# Designing a minibinder against a PadR domain

The target is the transcription regulator PadR N-terminal domain-containing protein from the TACK group.

Target sequence: MFYHHERHFDCHYRRRGPGHSIMPVRGLLHLAILKIVKEGPTYGSEIQRILKERFSIDVPRAIIYSLLQRLEGHGLLVSTWDTSGRGPARRVYRITEEGEDYLKDALEKLSQVRDMIDRLTSS

Starting binder: SLPVPERLRAELDGLLRTLRADPSEAVIDAVFAGFVRIGYALQRDPPDDEELLRIFFDAYDEYEDIVDAN

All structures and binding outcomes here are computational estimates, and none has been measured in an experiment.

## Aromatic residues facing target I63

Problem: Binder F32, on helix 2, rests against target R26, V59 and I63. What does F32→N do to predicted binding?

Solution: It weakens it, so the starting design remains the running best. The binder adopts a different pose, with N32 hydrogen-bonding to the backbone of target G87. A small polar amide probably cannot replace a ring on this largely nonpolar patch.

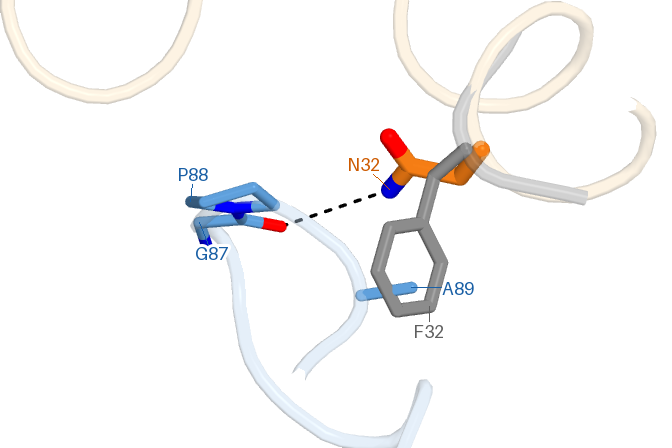
F32→N near target G87, P88 and A89, with the old binder laid onto the new pose; the old side chain is gray, the new one orange and the target's residues blue. These views use one predicted model apiece and draw its polar contacts as dashes; only those that persist from model to model count as bonds in the text.

Problem: On helix 3, binder Y60 lies against target I63, S66 and L67. How does Y60→W fare?

Solution: The mutant is a far poorer predicted binder and is dropped. It cannot be placed on the target reliably, so there are no contacts to read. Tryptophan's double ring may not fit the space that tyrosine fills.

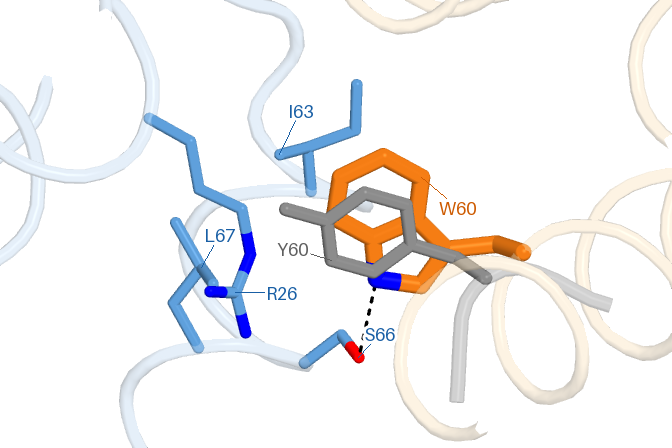
Y60→W with target R26, I63, S66 and L67.

## The margins of the contact surface

Problem: Binder R54, on helix 3, has no lasting contact with the target. What follows from R54→Q?

Solution: Predicted affinity rises, and this mutant becomes the running best. Q54 makes no consistent contact either. Elsewhere, binder I28 comes to rest on target R26, while binder E64 loses its salt bridge to that arginine. The contacts do not explain the gain, though shedding a positive charge may help against an arginine-rich surface.

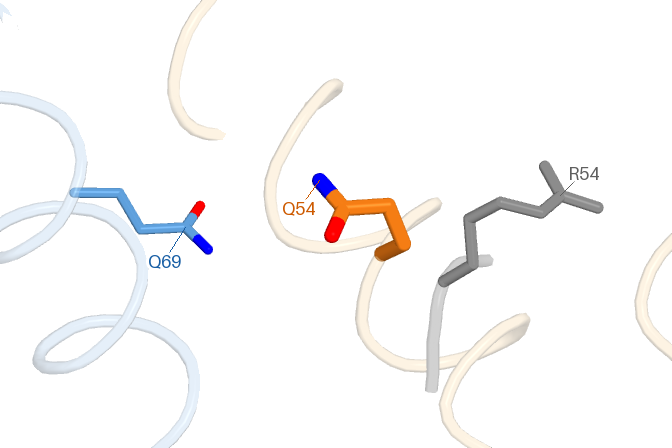
R54→Q with target Q69.

Problem: Binder G39, on helix 2, only grazes target P60 and A62. What happens when G39→A adds a methyl group?

Solution: Predicted binding is much weaker, and glycine stays. A39 meets target P60 and I63, but the pose shifts. Some contacts form elsewhere, yet binder Q43 loses its hold on target R61, and binder F56 leaves target A62. The helix apparently approaches so closely here that even a methyl group displaces it.

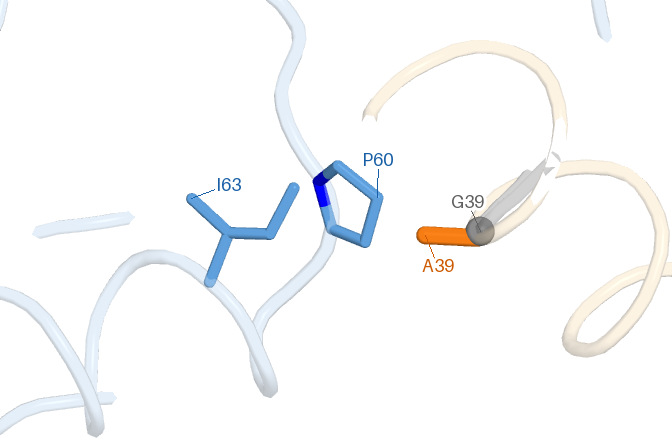
G39→A with target P60 and I63, the old binder laid onto the new pose.

Problem: Methionine is longer but flexible. With the same glycine skimming target P60 and A62, how does G39→M compare with the running best?

Solution: It scores far below and is discarded, with no dependable binding pose. Together with alanine, this suggests that glycine's value lies in the room it leaves for the target.

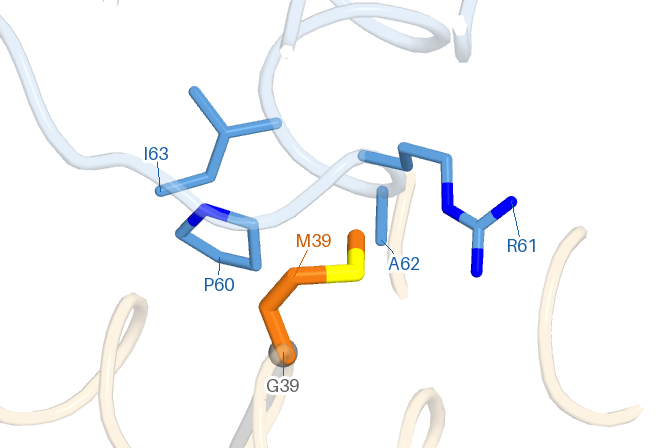
G39→M with target P60, R61, A62 and I63, the mutant laid onto the earlier design's pose.

## Helix 3 opposite target I63 to R70

Problem: Back at binder Y60, which covers target I63, S66 and L67, Y60→L offers a nonpolar side chain without a ring. What is the result?

Solution: Predicted affinity falls sharply, so tyrosine is kept. L60 still touches target I63 and S66 but no longer reaches L67. The pose shifts, and despite some new contacts, binder F57 leaves target Y65 and S66, and binder I28 leaves target R26. Nonpolar character alone seems insufficient without the right reach and shape.

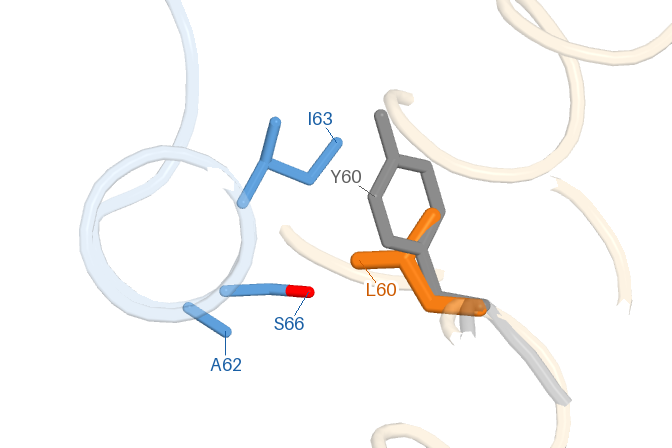
Y60→L with target A62, I63 and S66, the old binder laid onto the new pose.

Problem: Y60→S retains a hydroxyl but removes the ring that lies on target I63, S66 and L67. How does the prediction respond?

Solution: The substitution is predicted to impair binding severely and is not kept. No trustworthy pose emerges. With tryptophan, leucine and serine all faring badly, the site appears to need something close to tyrosine's size and flat shape.

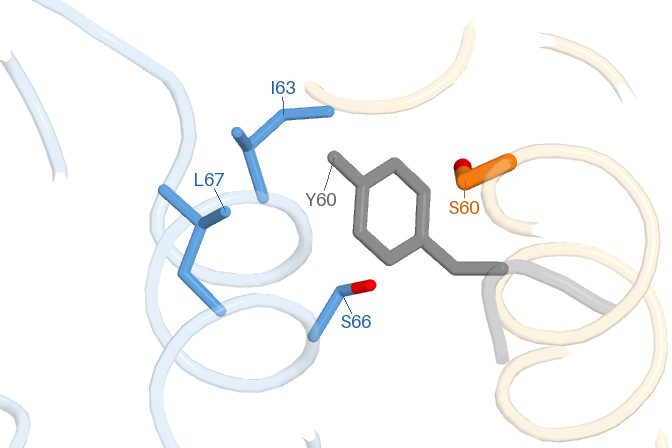
Y60→S with target I63, S66 and L67.

Problem: Binder E64 leans on target L67 and R70. What comes of E64→W?

Solution: This is a poorer predicted binder, and the running best stands. W64 touches target H12, R26 and R70 but not L67. Binder V36 also gains contact with target I63, and binder Y40 a hydrogen bond to the backbone of target D58. The added contacts may not repay the loss of a negative charge near the target's arginines.

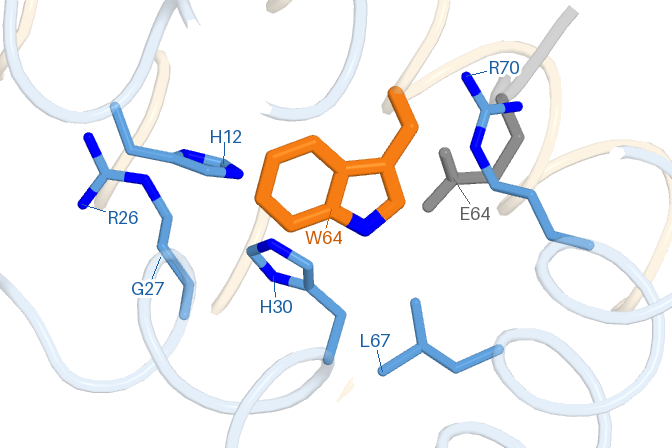
E64→W with target H12, R26, G27, H30, L67 and R70.

Problem: Binder D61 engages target R70 through a salt bridge and a backbone hydrogen bond. What does reversing its charge with D61→K do?

Solution: Predicted binding is weaker, so aspartate stays. K61 hydrogen-bonds to target Q69, and the links to R70 disappear. A positive side chain is probably repelled by that arginine.

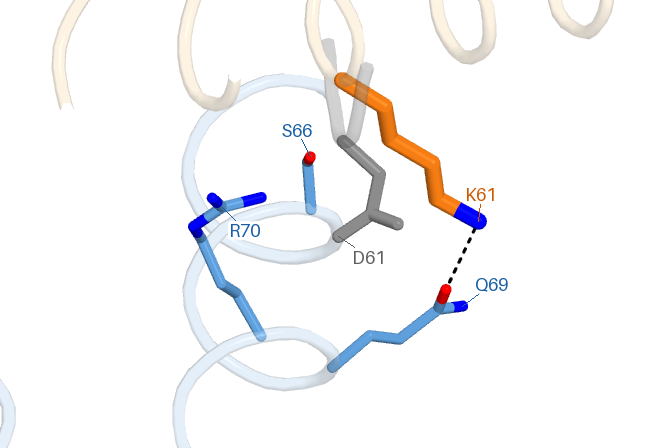
D61→K with target S66, Q69 and R70.

## Nonpolar side chains on helices 2 and 3

Problem: In the running best, binder F32 sits against target R26, L29 and I63. F32→Y adds a hydroxyl to the ring; what is the effect?

Solution: The substitution is predicted to improve binding and joins R54→Q in the running best. Y32 keeps target R26 and I63 but lets go of L29, and binder Y40 loses a hydrogen bond to target D58. No new contact accounts for the gain. Unlike asparagine, tyrosine preserves the ring, and its polar tip may suit the surroundings of an arginine.

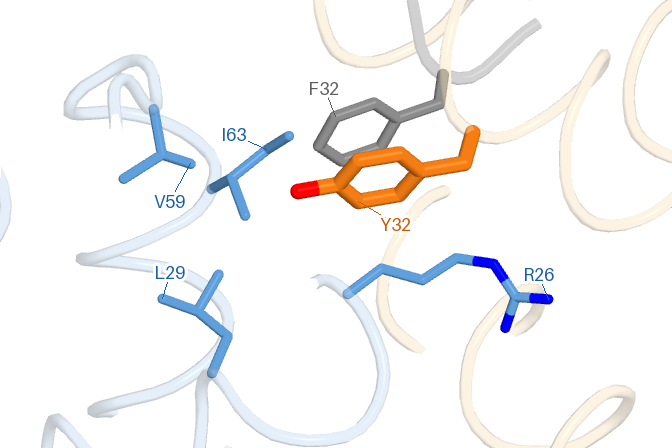
F32→Y with target R26, L29, V59 and I63.

Problem: Binder F57, on helix 3, contacts target A62, Y65 and S66. How does the smaller, branched side chain of F57→I do?

Solution: Predicted binding is stronger, and the substitution is carried forward with the previous two. I57 gives up target A62, stays against Y65 and S66, and adds a backbone hydrogen bond with S66. Less bulk plausibly lets the two helices settle closer together.

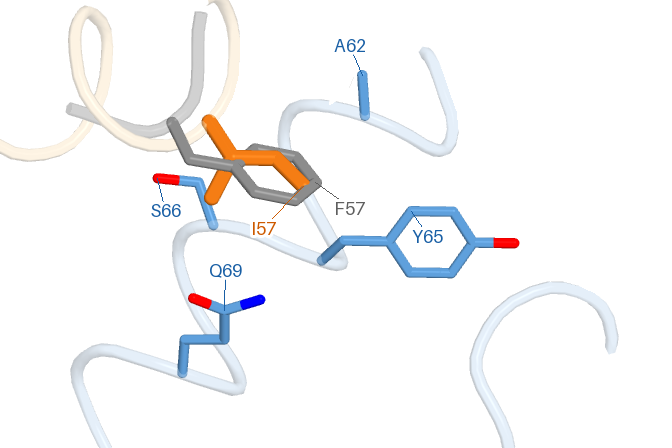
F57→I with target A62, Y65, S66 and Q69.

Problem: Binder I28, on helix 2, touches target R26. What happens with the more polar I28→T?

Solution: Predicted affinity is about the same, and the running best retains isoleucine. T28 also lies against target R26. Both side chains branch at the beta carbon, and either seems adequate for this contact.

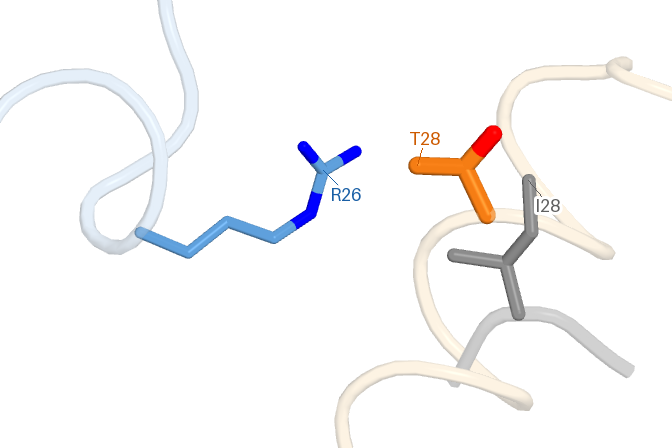
I28→T with target R26.

Problem: Binder F56, on helix 3, covers target A62 and I63. Where does F56→W leave predicted binding?

Solution: It is far weaker, so phenylalanine remains. W56 touches the same target residues, but the pose shifts. Binder D29 loses its salt bridge with target R26, binder I57 its backbone hydrogen bond with target S66, and binder Y60 its contact with target I63. New hydrogen bonds from binder Y40 to target D58 and a salt bridge from binder D48 to target R61 do not compensate. The larger ring probably pushes its neighbors out of place.

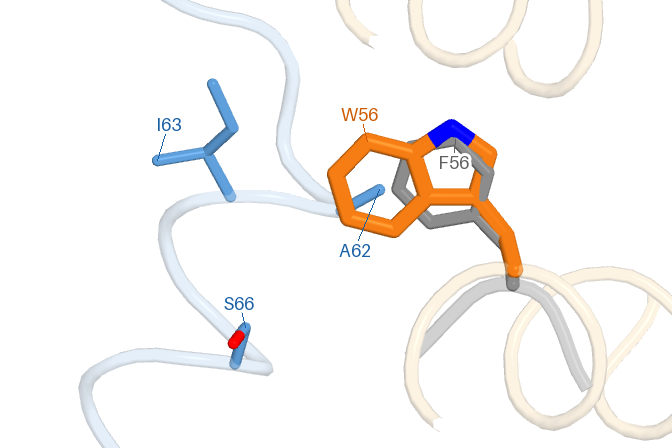
F56→W with target A62, I63 and S66, the old binder laid onto the new pose.

## Aspartates facing the target's arginines

Problem: Binder D61 now has backbone hydrogen bonds with target S66 and R70, besides its salt bridge to R70. What does D61→S do?

Solution: The mutant scores about level with the running best and is not adopted. S61 keeps the backbone bonds and, in place of the salt bridge, hydrogen-bonds to target R70 and rests against it. Set beside lysine, this suggests that staying compatible with the arginine matters more than carrying a negative charge.

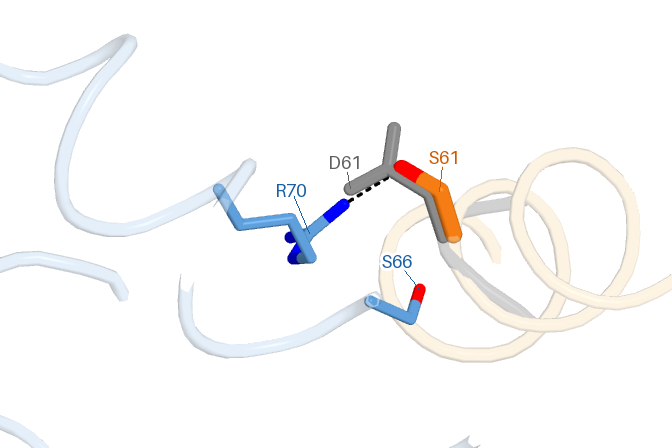
D61→S with target S66 and R70, the old binder laid onto the new pose.

Problem: Binder D29, on helix 2, forms a salt bridge with target R26. What is the outcome of D29→T?

Solution: Predicted binding hardly changes, and aspartate is retained. T29 has no persistent target contact, but binder Y63 now touches target R26 and hydrogen-bonds to it. The long, flexible arginine seems able to switch partners.

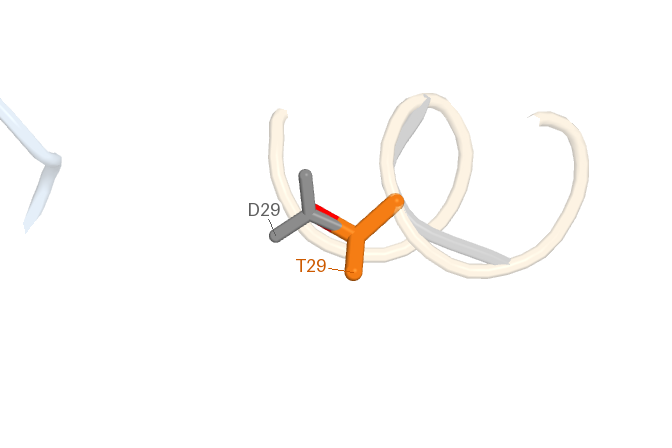
D29→T, the old binder laid onto the new pose, with no target residue close enough to be drawn.

Problem: D29→G removes the side chain that pairs with target R26 altogether. How does this mutant compare?

Solution: It is a comparable predicted binder, and the running best is unchanged. G29 makes no regular contact, the pose shifts, and binder E64 forms a salt bridge with target R26. Again, another residue appears to cover for the aspartate.

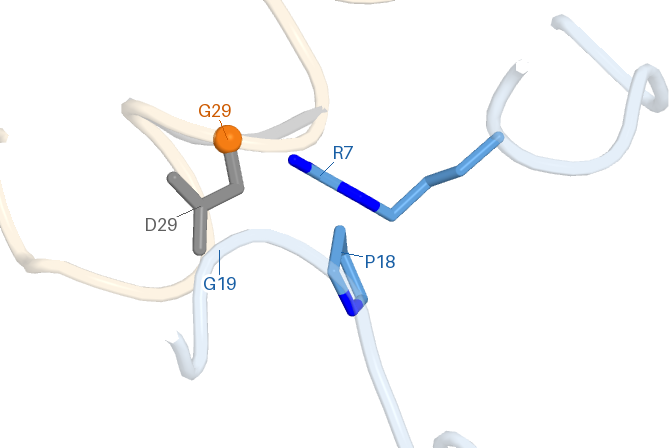
D29→G with target R7, P18 and G19, the old binder laid onto the new pose.

## The complex as a whole

The overall best design is F32→Y/R54→Q/F57→I. It is a far better predicted binder than the starting design, and its interface is modelled with confidence.

Final binder: SLPVPERLRAELDGLLRTLRADPSEAVIDAVYAGFVRIGYALQRDPPDDEELLQIFIDAYDEYEDIVDAN

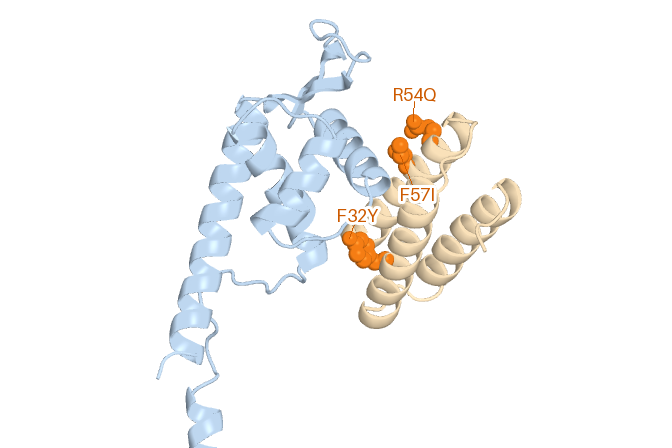
The whole final complex, with the target pale blue, the binder pale orange and the side chains that differ from the start as orange spheres.

The predictions favor a close fit over target P60, A62, I63, S66 and L67. Keep tyrosine at binder position 60, phenylalanine at 56 and glycine at 39, since every replacement tried there is predicted to cost heavily. Binder position 57 does better with isoleucine than phenylalanine against target Y65 and S66. Position 32 favors a ring, tyrosine above phenylalanine, beside target R26.

Binder V36, Y40 and Q43 cover the target stretch from V59 to R61, and binder L53 meets target A62, though no substitution tests them.

Around this core, the predictions favor acidic or neutral polar residues. Binder E25 and D29 pair with target R26, while binder D61, D65 and D68 pair with target R70, which binder E64 also touches. The salt bridges at 29 and 61 each appear dispensable, position 28 accepts isoleucine or threonine, and glutamine is preferred to arginine at 54.

The changes to avoid, on these predictions, are a positive charge facing target R70, tryptophan at binder position 56, 60 or 64, added bulk at 39, and loss of the ring at 32 or 60.